Engineer: What stands out on this target's surface is an aspartate on an exposed loop, close to two tyrosines. The target is a UPF0236 family transposase-like protein from Eubacteriales, and the binder is a nanobody. Here are the two chains, each numbered straight through from its first residue.

Target: MMKTMIAENGVTFKELEKNIFAWICQIGQNFTKEFLERYDQMLMKQRDKSYYRHKGLRQTTIKTVYGEVTYLRAVYEATNEDGTKRFVYLLDEMLELDNVGLISTNMAELLVSGITEMSYRECAAKVSQMTGQTI

Starting binder: QVQLVESGGGLVQAGGSLRLSCAASGSTFRPSRMGWYRQAPGKQRELVATIYLRDRTKYADSVKGRFTISRDNAKNTVYLQMNSLKPEDTAVYYCRHAVVTLTEPLDYWGQGTQVTVSS

Computed backbone of the complex, before any changes:
């Protein structure tokens, strides 16, 4: 697999800066995935097992200010006081990720403020634009 | 450092009510669950009530319908409203915060507050 972040035949600082920004955002995405999955494993291990019954892993995607992050986290079954059952994602509840439809709080605040620069700071779209080929 | 400070205990007649509070100071770590335990003289400490994320609750059978656990997330404070108190409820009541970390679990306990229910 070839990884080339710089255009053929010369580099302008404008192009270099775009490539560096995309690379930094990719690091952010990777770190966020590792953190979320590790924290989810700790929640699974340290949970009240008499209350939360593990029901497998489910994939999801969150939109962050530095791009989309896809990760696995556990779903649990819990019993309500009235005896009915429900399914919960402890990670999502603990970090309050489900409050705004799996958009990070910082991303949600930018959308509410109406700041348009947020769209070209999205790493996933920028990485796809920059790489015409898979890197 | 996290410190849990309990308040609201005291002496009350049977049938009366008390409200216990447990405030956390220090750390920004958010507990995954909080609870109240009690220990009567000569007995082992027992769970009274637990509050989980999204204010979901679980109670010991002996207090169901009489006690209510609640919390204020902004103040990192948990409450226990105790109604229809009986002499059997006499105990030292302890607050607990359970915190999930990337390494070792952290359990924080308060110093305890005495609740005495007289006939």
């Amino acid at each position: 697999m070839m990884k080339t972040m710089i255009a053929e035949n010369g580099v302008t600082f404008k192009e270099l800066e775009k490539n560096i920004f995309a690379w930094i955002c990719q690091i952010g995405q990777n770190f966020t995935k590792e953190f979320l999955e590790r924290y989810d494993q700790m929640l699974m291990k340290q949970r009240d097992k008499s209350y939360y019954r593990h029901k497998g892993l489910r994939q999801t995607t969150i939109k962050t200010v530095y791009g989309e992050v896809t990760y696995l986290r556990a779903v649990y079954e819990a019993t309500n006081e009235d005896g009915t059952k429900r399914f919960v994602y402890l990670l999502d509840e603990m970090l309050e990720l489900d409050n705004v439809g799996l958009i990070s709080t910082n991303m949600a605040e930018l959308l509410v403020s109406g700041i348009t620069e947020m769209s070209y700071r999205e790493c996933a779209a920028k990485v796809s634009q920059m790489t015409g080929q898979t890197i | 450092q996290v410190q849990l400070v309990e308040s609201g205990g005291g002496l009350v007649q049977a049938g009366g009510s008390l409200r216990l509070s447990c405030a956390a100071s220090g750390s920004t770590f958010r507990p995954s669950r909080m609870g109240w335990y009690r220990q009567a003289p000569g007995k082992q400490r027992e769970l009274v009530a637990t509050i989980y994320l999204r204010d979901r609750t679980k109670y010991a059978d002996s207090v169901k319908g009489r006690f209510t656990i609640s919390r204020d997330n902004a103040k990192n404070t948990v409450y226990l409203q105790m109604n229809s108190l009986k002499p059997e409820d006499t105990a030292v009541y302890y607050c607990r915060h359970a915190v999930v970390t990337l390494t070792e679990p952290l359990d924080y306990w308060g110093q305890g507050t005495q609740v005495t229910v007289s006939s």

Analyst: That aspartate is the target's Asp48, and the binder's Tyr52 in CDR2 hydrogen-bonds to it. Around it lie acidic residues, a lone Arg86, and a greasy helical patch that CDR3 covers. Every effect I report rests on a structure prediction model's interface score; poses and outcomes alike are computed, not measured.

Engineer: Start in CDR2 with Arg56Trp + Lys58Gly. How does binding shift, if at all?

Analyst: It is predicted to shift sharply downward, so the starting design remains the incumbent. Arg56 had a salt bridge with the target's Glu93 but sat near the like-charged Arg86, while Lys58 lightly touched Ser50, Tyr51 and Glu81. The model can't settle on a placement for the variant, so there are no new contacts to read. One plausible factor is that glycine has no side chain to offer those residues, though the pair can't be separated.

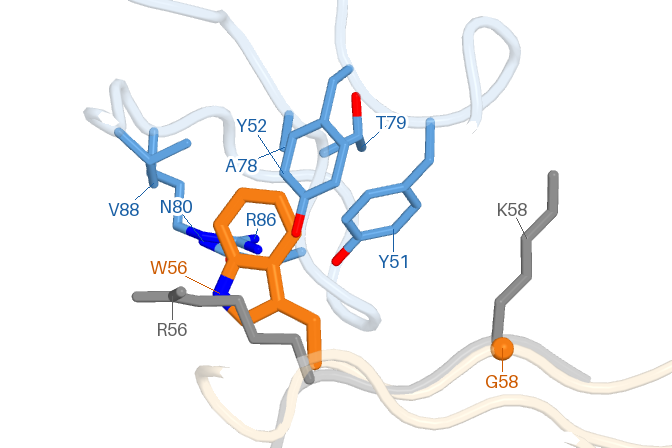
Arg56Trp + Lys58Gly laid onto the earlier pose, with the old side chains in gray, the new ones in orange and target residues including Tyr51, Asn80 and Arg86 in blue. In every panel, a dashed line is a polar contact in that particular model; the text counts only contacts that most of the models share.

Engineer: Claim: the Tyr52Ile variant, also in CDR2, binds the target about as well as the incumbent. True or false?

Analyst: False; it is predicted to bind far worse, and the incumbent stays. Tyr52 hydrogen-bonds to the target's Asp48 and packs against Asp48, Tyr51 and Tyr52. With isoleucine, the pose is no longer dependable. Isoleucine has neither a hydroxyl nor an aromatic ring, which probably matters beside an acid and two tyrosines.

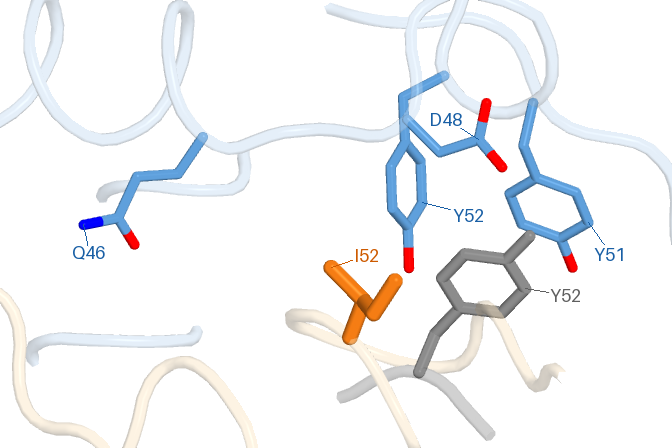
Tyr52Ile, with the target's Gln46, Asp48, Tyr51 and Tyr52.

Engineer: Over to CDR3. Is Thr101Leu likely to make the binder stickier?

Analyst: No, it is predicted to be much less sticky, and the incumbent is unchanged. Thr101 hydrogen-bonds to the target's Gln46 through its backbone, which leucine could in principle do too. The contacts therefore don't explain the drop, and the variant has no reliable pose to consult. Leucine's larger, greasier side chain may simply not suit this spot.

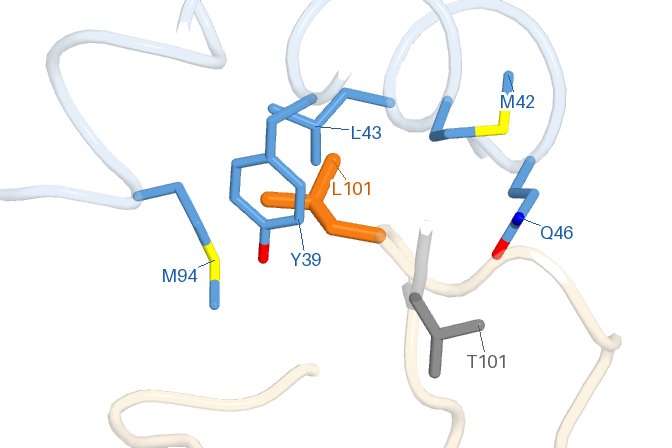
Thr101Leu laid onto the earlier pose, with the target's Tyr39, Met42, Leu43, Gln46 and Met94.

Engineer: Is Lys58Arg, in CDR2, likely to strengthen binding?

Analyst: Yes, likely: the model predicts a plain improvement, and Arg58 is carried forward in the new incumbent. Lysine made only light contact with Ser50, Tyr51 and Glu81. Arginine forms a salt bridge with the target's Asp48, hydrogen-bonds to Ser50 and packs against Tyr51. The positive charge is kept, and arginine's larger, flatter head group probably uses these neighbors better.

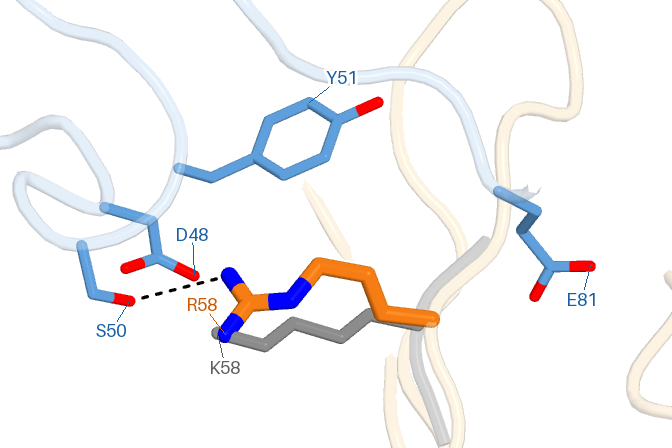
Lys58Arg, with the target's Asp48, Ser50, Tyr51 and Glu81.

Engineer: Next, Arg56His + Tyr59Ile, again in CDR2. Is this a stronger binder than the incumbent?

Analyst: Yes, stronger by prediction, and plainly so; both mutations are carried forward. Arg56 gives up its salt bridge with the target's Glu93, but His56 hydrogen-bonds to Arg86 and packs on it. Ile59 gains a backbone hydrogen bond to Glu81, which Tyr59 only grazed. Easing the clash of like charges at Arg86 may help, but the two mutations were not tested apart.

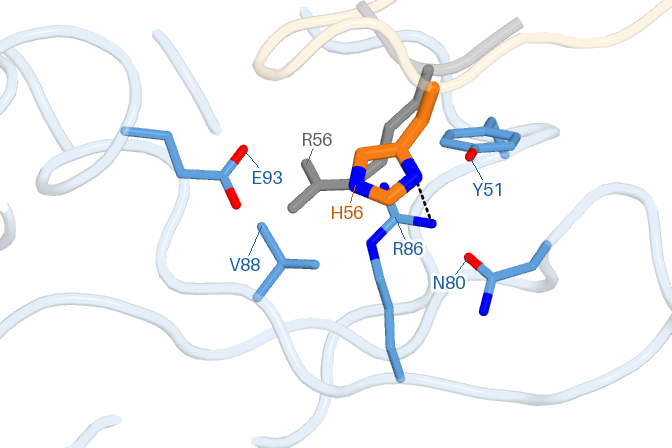
Arg56His, with the target's Tyr51, Asn80, Arg86, Val88 and Glu93.

Engineer: How does binding shift with Thr57Asn in CDR2 + Glu104Thr in CDR3?

Analyst: Sharply downward, the model predicts, so the incumbent holds. Thr57 and Glu104 had only slight contacts, with the target's Glu81 and Gln46, and their replacements hold none steadily. Elsewhere Leu53, Arg54 and Asp55 pick up contacts, but the binder's Tyr52 loses its hydrogen bond and packing at Asp48, and Arg33 loses its packing there. Losing that grip on Asp48 may outweigh the gains.

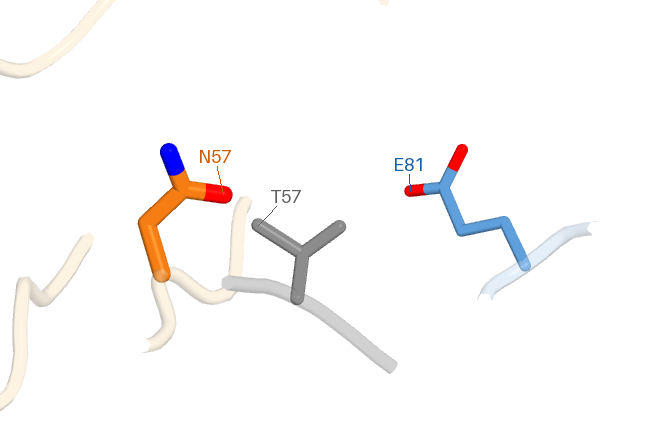
Thr57Asn, with the target's Glu81.

Engineer: Claim: the Ser32Leu variant, in CDR1, and the incumbent bind about equally. True or false?

Analyst: True, about equally, as far as the model can tell; the mutation is not carried forward. Ser32 barely met the target's Met94, whereas Leu32 packs on Leu43 and Arg47. Thr57 also gains a hydrogen bond to Glu81, but Ile59 and Thr103 each lose a backbone hydrogen bond. The new greasy contact is probably offset by those losses.

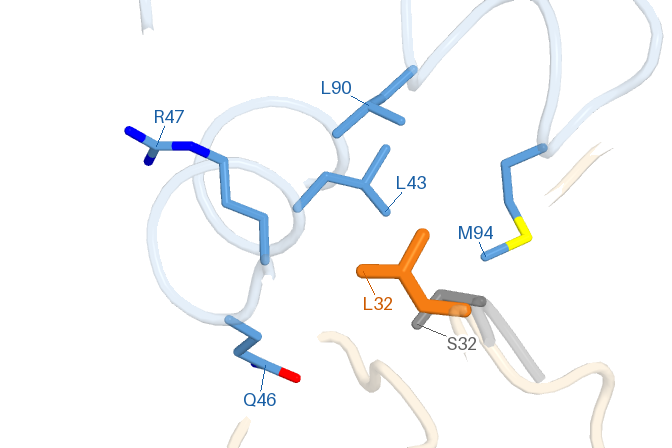
Ser32Leu, with the target's Leu43, Gln46, Arg47, Leu90 and Met94.

Engineer: Is Thr57Ser + Leu102Phe, in CDR2 and CDR3, likely to make the binder stickier?

Analyst: No, it is predicted to be far less sticky, and the incumbent remains. Ser57 loses the light touch on Glu81, while Phe102 packs on the target's Phe35 as well as Tyr39. Ile59 and Thr103 lose their backbone hydrogen bonds, but the same losses accompanied the neutral Ser32Leu. The contacts don't account for so large a fall.

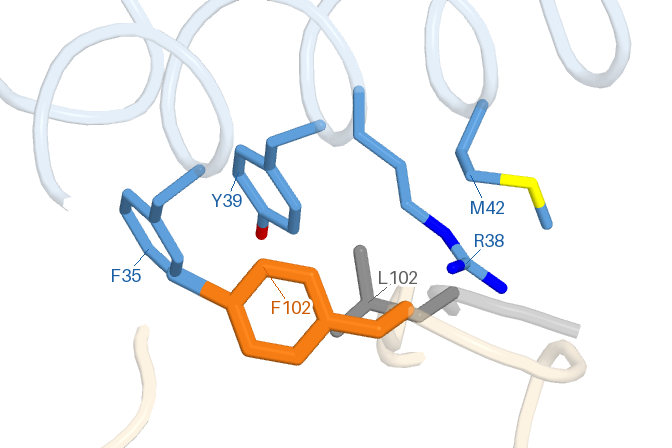
Leu102Phe, with the target's Phe35, Arg38, Tyr39 and Met42.

Engineer: Back to CDR2. Is Tyr52Ser likely to strengthen binding?

Analyst: No, it probably weakens it, and by a wide margin in the prediction; the incumbent keeps Tyr52. The tyrosine's hydrogen bond to Asp48 and its packing on the target's two tyrosines have no readable replacement, since the pose is uncertain. Serine still has a hydroxyl, so the missing aromatic bulk is a likely culprit.

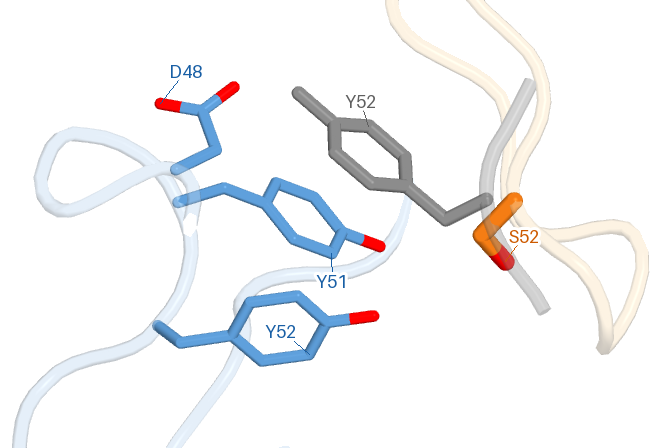
Tyr52Ser laid onto the earlier pose, with the target's Asp48, Tyr51 and Tyr52.

Engineer: Is the Tyr52Lys + Leu53Lys variant a stronger binder than the incumbent?

Analyst: No, it is predicted to be much weaker, and the incumbent stands. Tyr52 serves Asp48 and its tyrosine neighbors, while Leu53 packs on the target's Glu93 and Met94. Neither lysine can be placed with confidence. Positive charge might seem welcome near these acids, but it probably doesn't replace an aromatic ring and a greasy side chain.

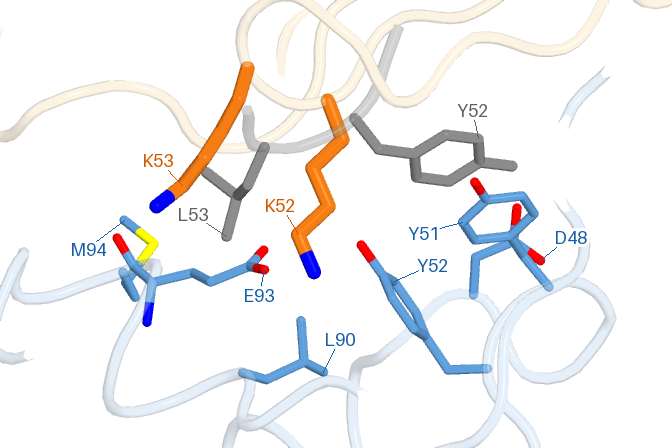
Tyr52Lys + Leu53Lys laid onto the earlier pose, with the target's Asp48, Tyr51, Tyr52, Leu90, Glu93 and Met94.

Engineer: How does binding shift with Ser32Leu + Arg33Ser, both in CDR1?

Analyst: Upward, by a plain margin in the prediction, and both mutations join the incumbent. Leu32 now packs on the target's Leu43, Gln46, Arg47, Leu90 and Met94. Ser33 has no steady contact, so Arg33's packing on Asp48 is gone, though Tyr52 and Arg58 still hold that aspartate. Since Ser32Leu alone was neutral, Arg33Ser appears to help when Leu32 is present, perhaps because the smaller side chain lets the leucine settle more fully.

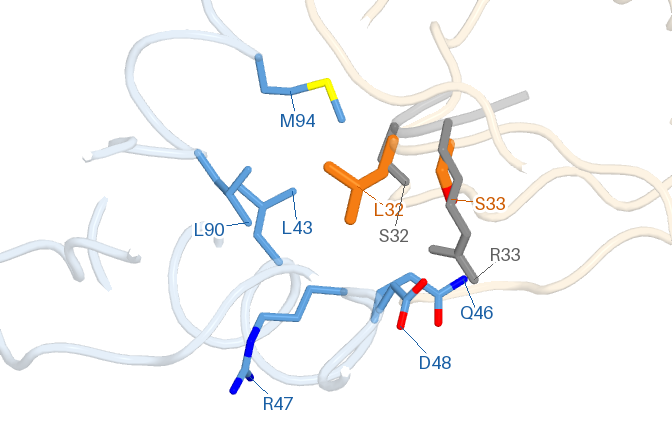
Ser32Leu + Arg33Ser, with the target's Leu43, Gln46, Arg47, Asp48, Leu90 and Met94.

Engineer: Claim: Leu53Tyr + Leu102Ile, in CDR2 and CDR3, leaves binding about equal to the incumbent's. True or false?

Analyst: False; the variant is predicted to bind far worse, so it is dropped. Tyr53 hydrogen-bonds to the backbone of the target's Glu93 and packs on that residue, but loses Met94. Ile102 still packs on Phe35, as Leu102 did. Arg54 loses its salt bridge with Asp98 and its packing on Glu93, perhaps because the bulkier Tyr53 disturbs its neighbor. The pair leaves the blame unassigned.

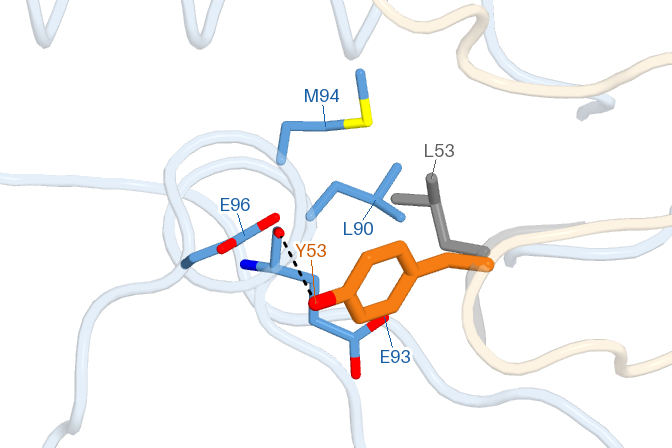
Leu53Tyr, with the target's Leu90, Glu93, Met94 and Glu96.

Engineer: Is Leu32Tyr in CDR1 + Glu104Phe in CDR3 likely to make the binder stickier?

Analyst: No, likely far less sticky by the model's reckoning, and the incumbent keeps Leu32 and Glu104. Tyr32 hydrogen-bonds to the backbone of the target's Gln46 and Asp48 and packs on Arg47 and Tyr52, but gives up Leu43, Leu90 and Met94. Position 104 only grazes Met42 either way. A more polar side chain probably suits that greasy patch less well, although the mutations came together.

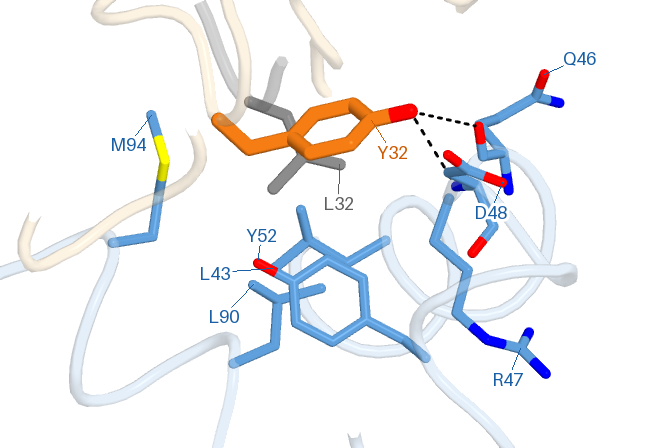
Leu32Tyr, with the target's Leu43, Gln46, Arg47, Asp48, Tyr52, Leu90 and Met94.

Engineer: Is Arg54His + His56Glu, in CDR2, likely to strengthen binding?

Analyst: No, it probably weakens it, plainly though not drastically; the incumbent is kept. His54 hydrogen-bonds to and packs on the target's Glu93, but Arg54's salt bridge with Asp98 is lost. Glu56 leaves Arg86 for Tyr51, Asn80 and the backbone of Glu81, which puts two negative charges close together. That repulsion is a likely cost, but the share owed to each mutation is unknown.

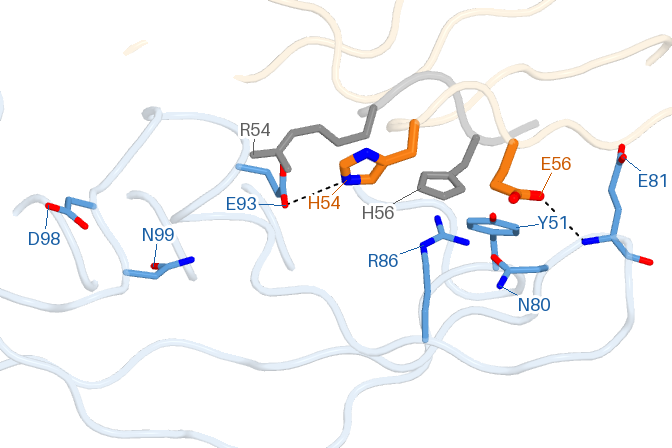
Arg54His + His56Glu, with the target's Tyr51, Asn80, Glu81, Arg86, Glu93, Asp98 and Asn99.

Engineer: Is the Leu32Phe + Val100Ile variant, in CDR1 and CDR3, a stronger binder than the incumbent?

Analyst: No, it is predicted to be plainly weaker, and the incumbent stays. Phe32 keeps the target's Leu43, Arg47 and Leu90 and adds Tyr52, but loses Gln46 and Met94. Ile100 keeps Leu43 and Gln46 but loses Met42 and both its packing and backbone hydrogen bond at Tyr39. Both new side chains are larger, and the extra bulk may fit poorly; which one matters more is unresolved.

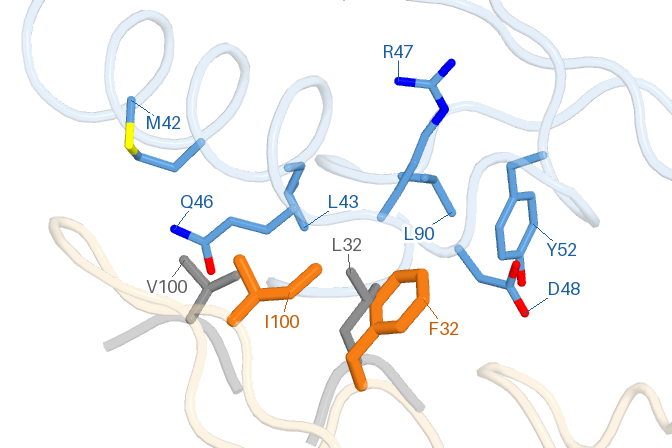
Leu32Phe + Val100Ile, with the target's Met42, Leu43, Gln46, Arg47, Asp48, Tyr52 and Leu90.

Engineer: How does binding shift, if at all, with Leu106Ile in CDR3?

Analyst: It isn't predicted to shift noticeably, so the incumbent is retained. Both residues make the same backbone hydrogen bond to the target's Gln46, which probably explains the tolerance for a similar side chain. Val100 does lose its backbone hydrogen bond to Tyr39, without a visible penalty.

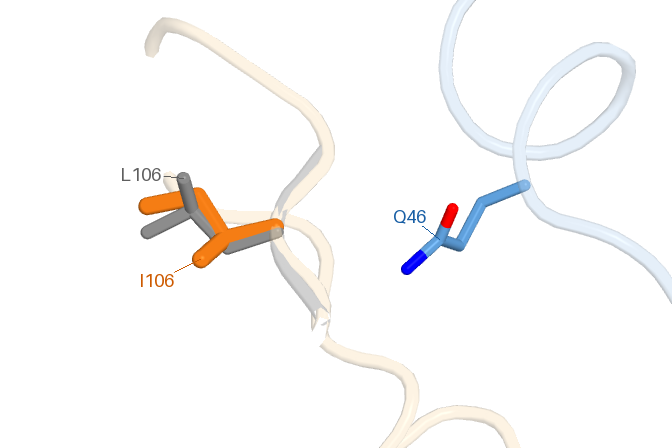
Leu106Ile, with the target's Gln46.

Engineer: Which design finishes on top, and what does it carry?

Analyst: The incumbent does, with Ser32Leu, Arg33Ser, Arg56His, Lys58Arg and Tyr59Ile. It is predicted to bind far better than the starting design.

Final binder: QVQLVESGGGLVQAGGSLRLSCAASGSTFRPLSMGWYRQAPGKQRELVATIYLRDHTRIADSVKGRFTISRDNAKNTVYLQMNSLKPEDTAVYYCRHAVVTLTEPLDYWGQGTQVTVSS

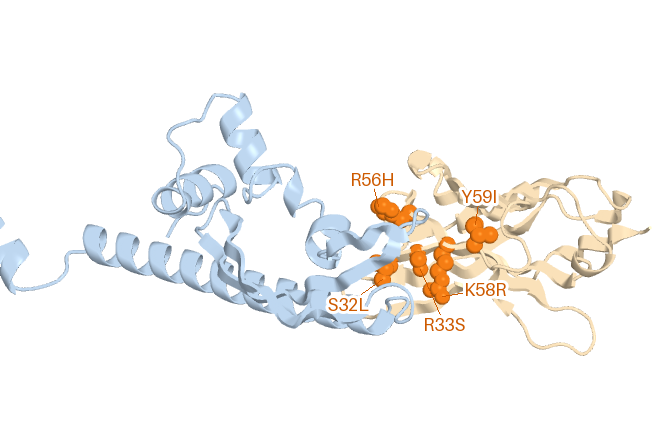
The whole final complex, with the target in pale blue, the binder in pale orange and the side chains that differ from the start as orange spheres.

Engineer: So what does this target want from a binder?

Analyst: The predictions favor an aromatic residue at position 52, facing Asp48 and the target's tyrosines: isoleucine and serine each failed alone, and lysine failed alongside a second mutation. They favor arginine at 58, where it reaches Asp48 and Ser50; that gain was isolated.

At 32, leucine suits the patch formed by Leu43, Leu90 and Met94, but its benefit appeared only with Ser33. Tyrosine and phenylalanine there did worse, each in a pair. Leu53, Val100 and Leu102 are also best left as modest greasy side chains, though every test of them was paired.

Near Arg86, histidine at 56 looks better than arginine, tryptophan or glutamate, again from paired tests. Arg54 is worth keeping for Asp98, with the same doubt. Thr101 should stay, since leucine alone was costly, and Thr57 probably should too. Position 106 tolerates isoleucine.

What to avoid is losing the ring at 52, placing an acid near Glu81, or trading the greasy contacts at 32 and 53 for polar ones.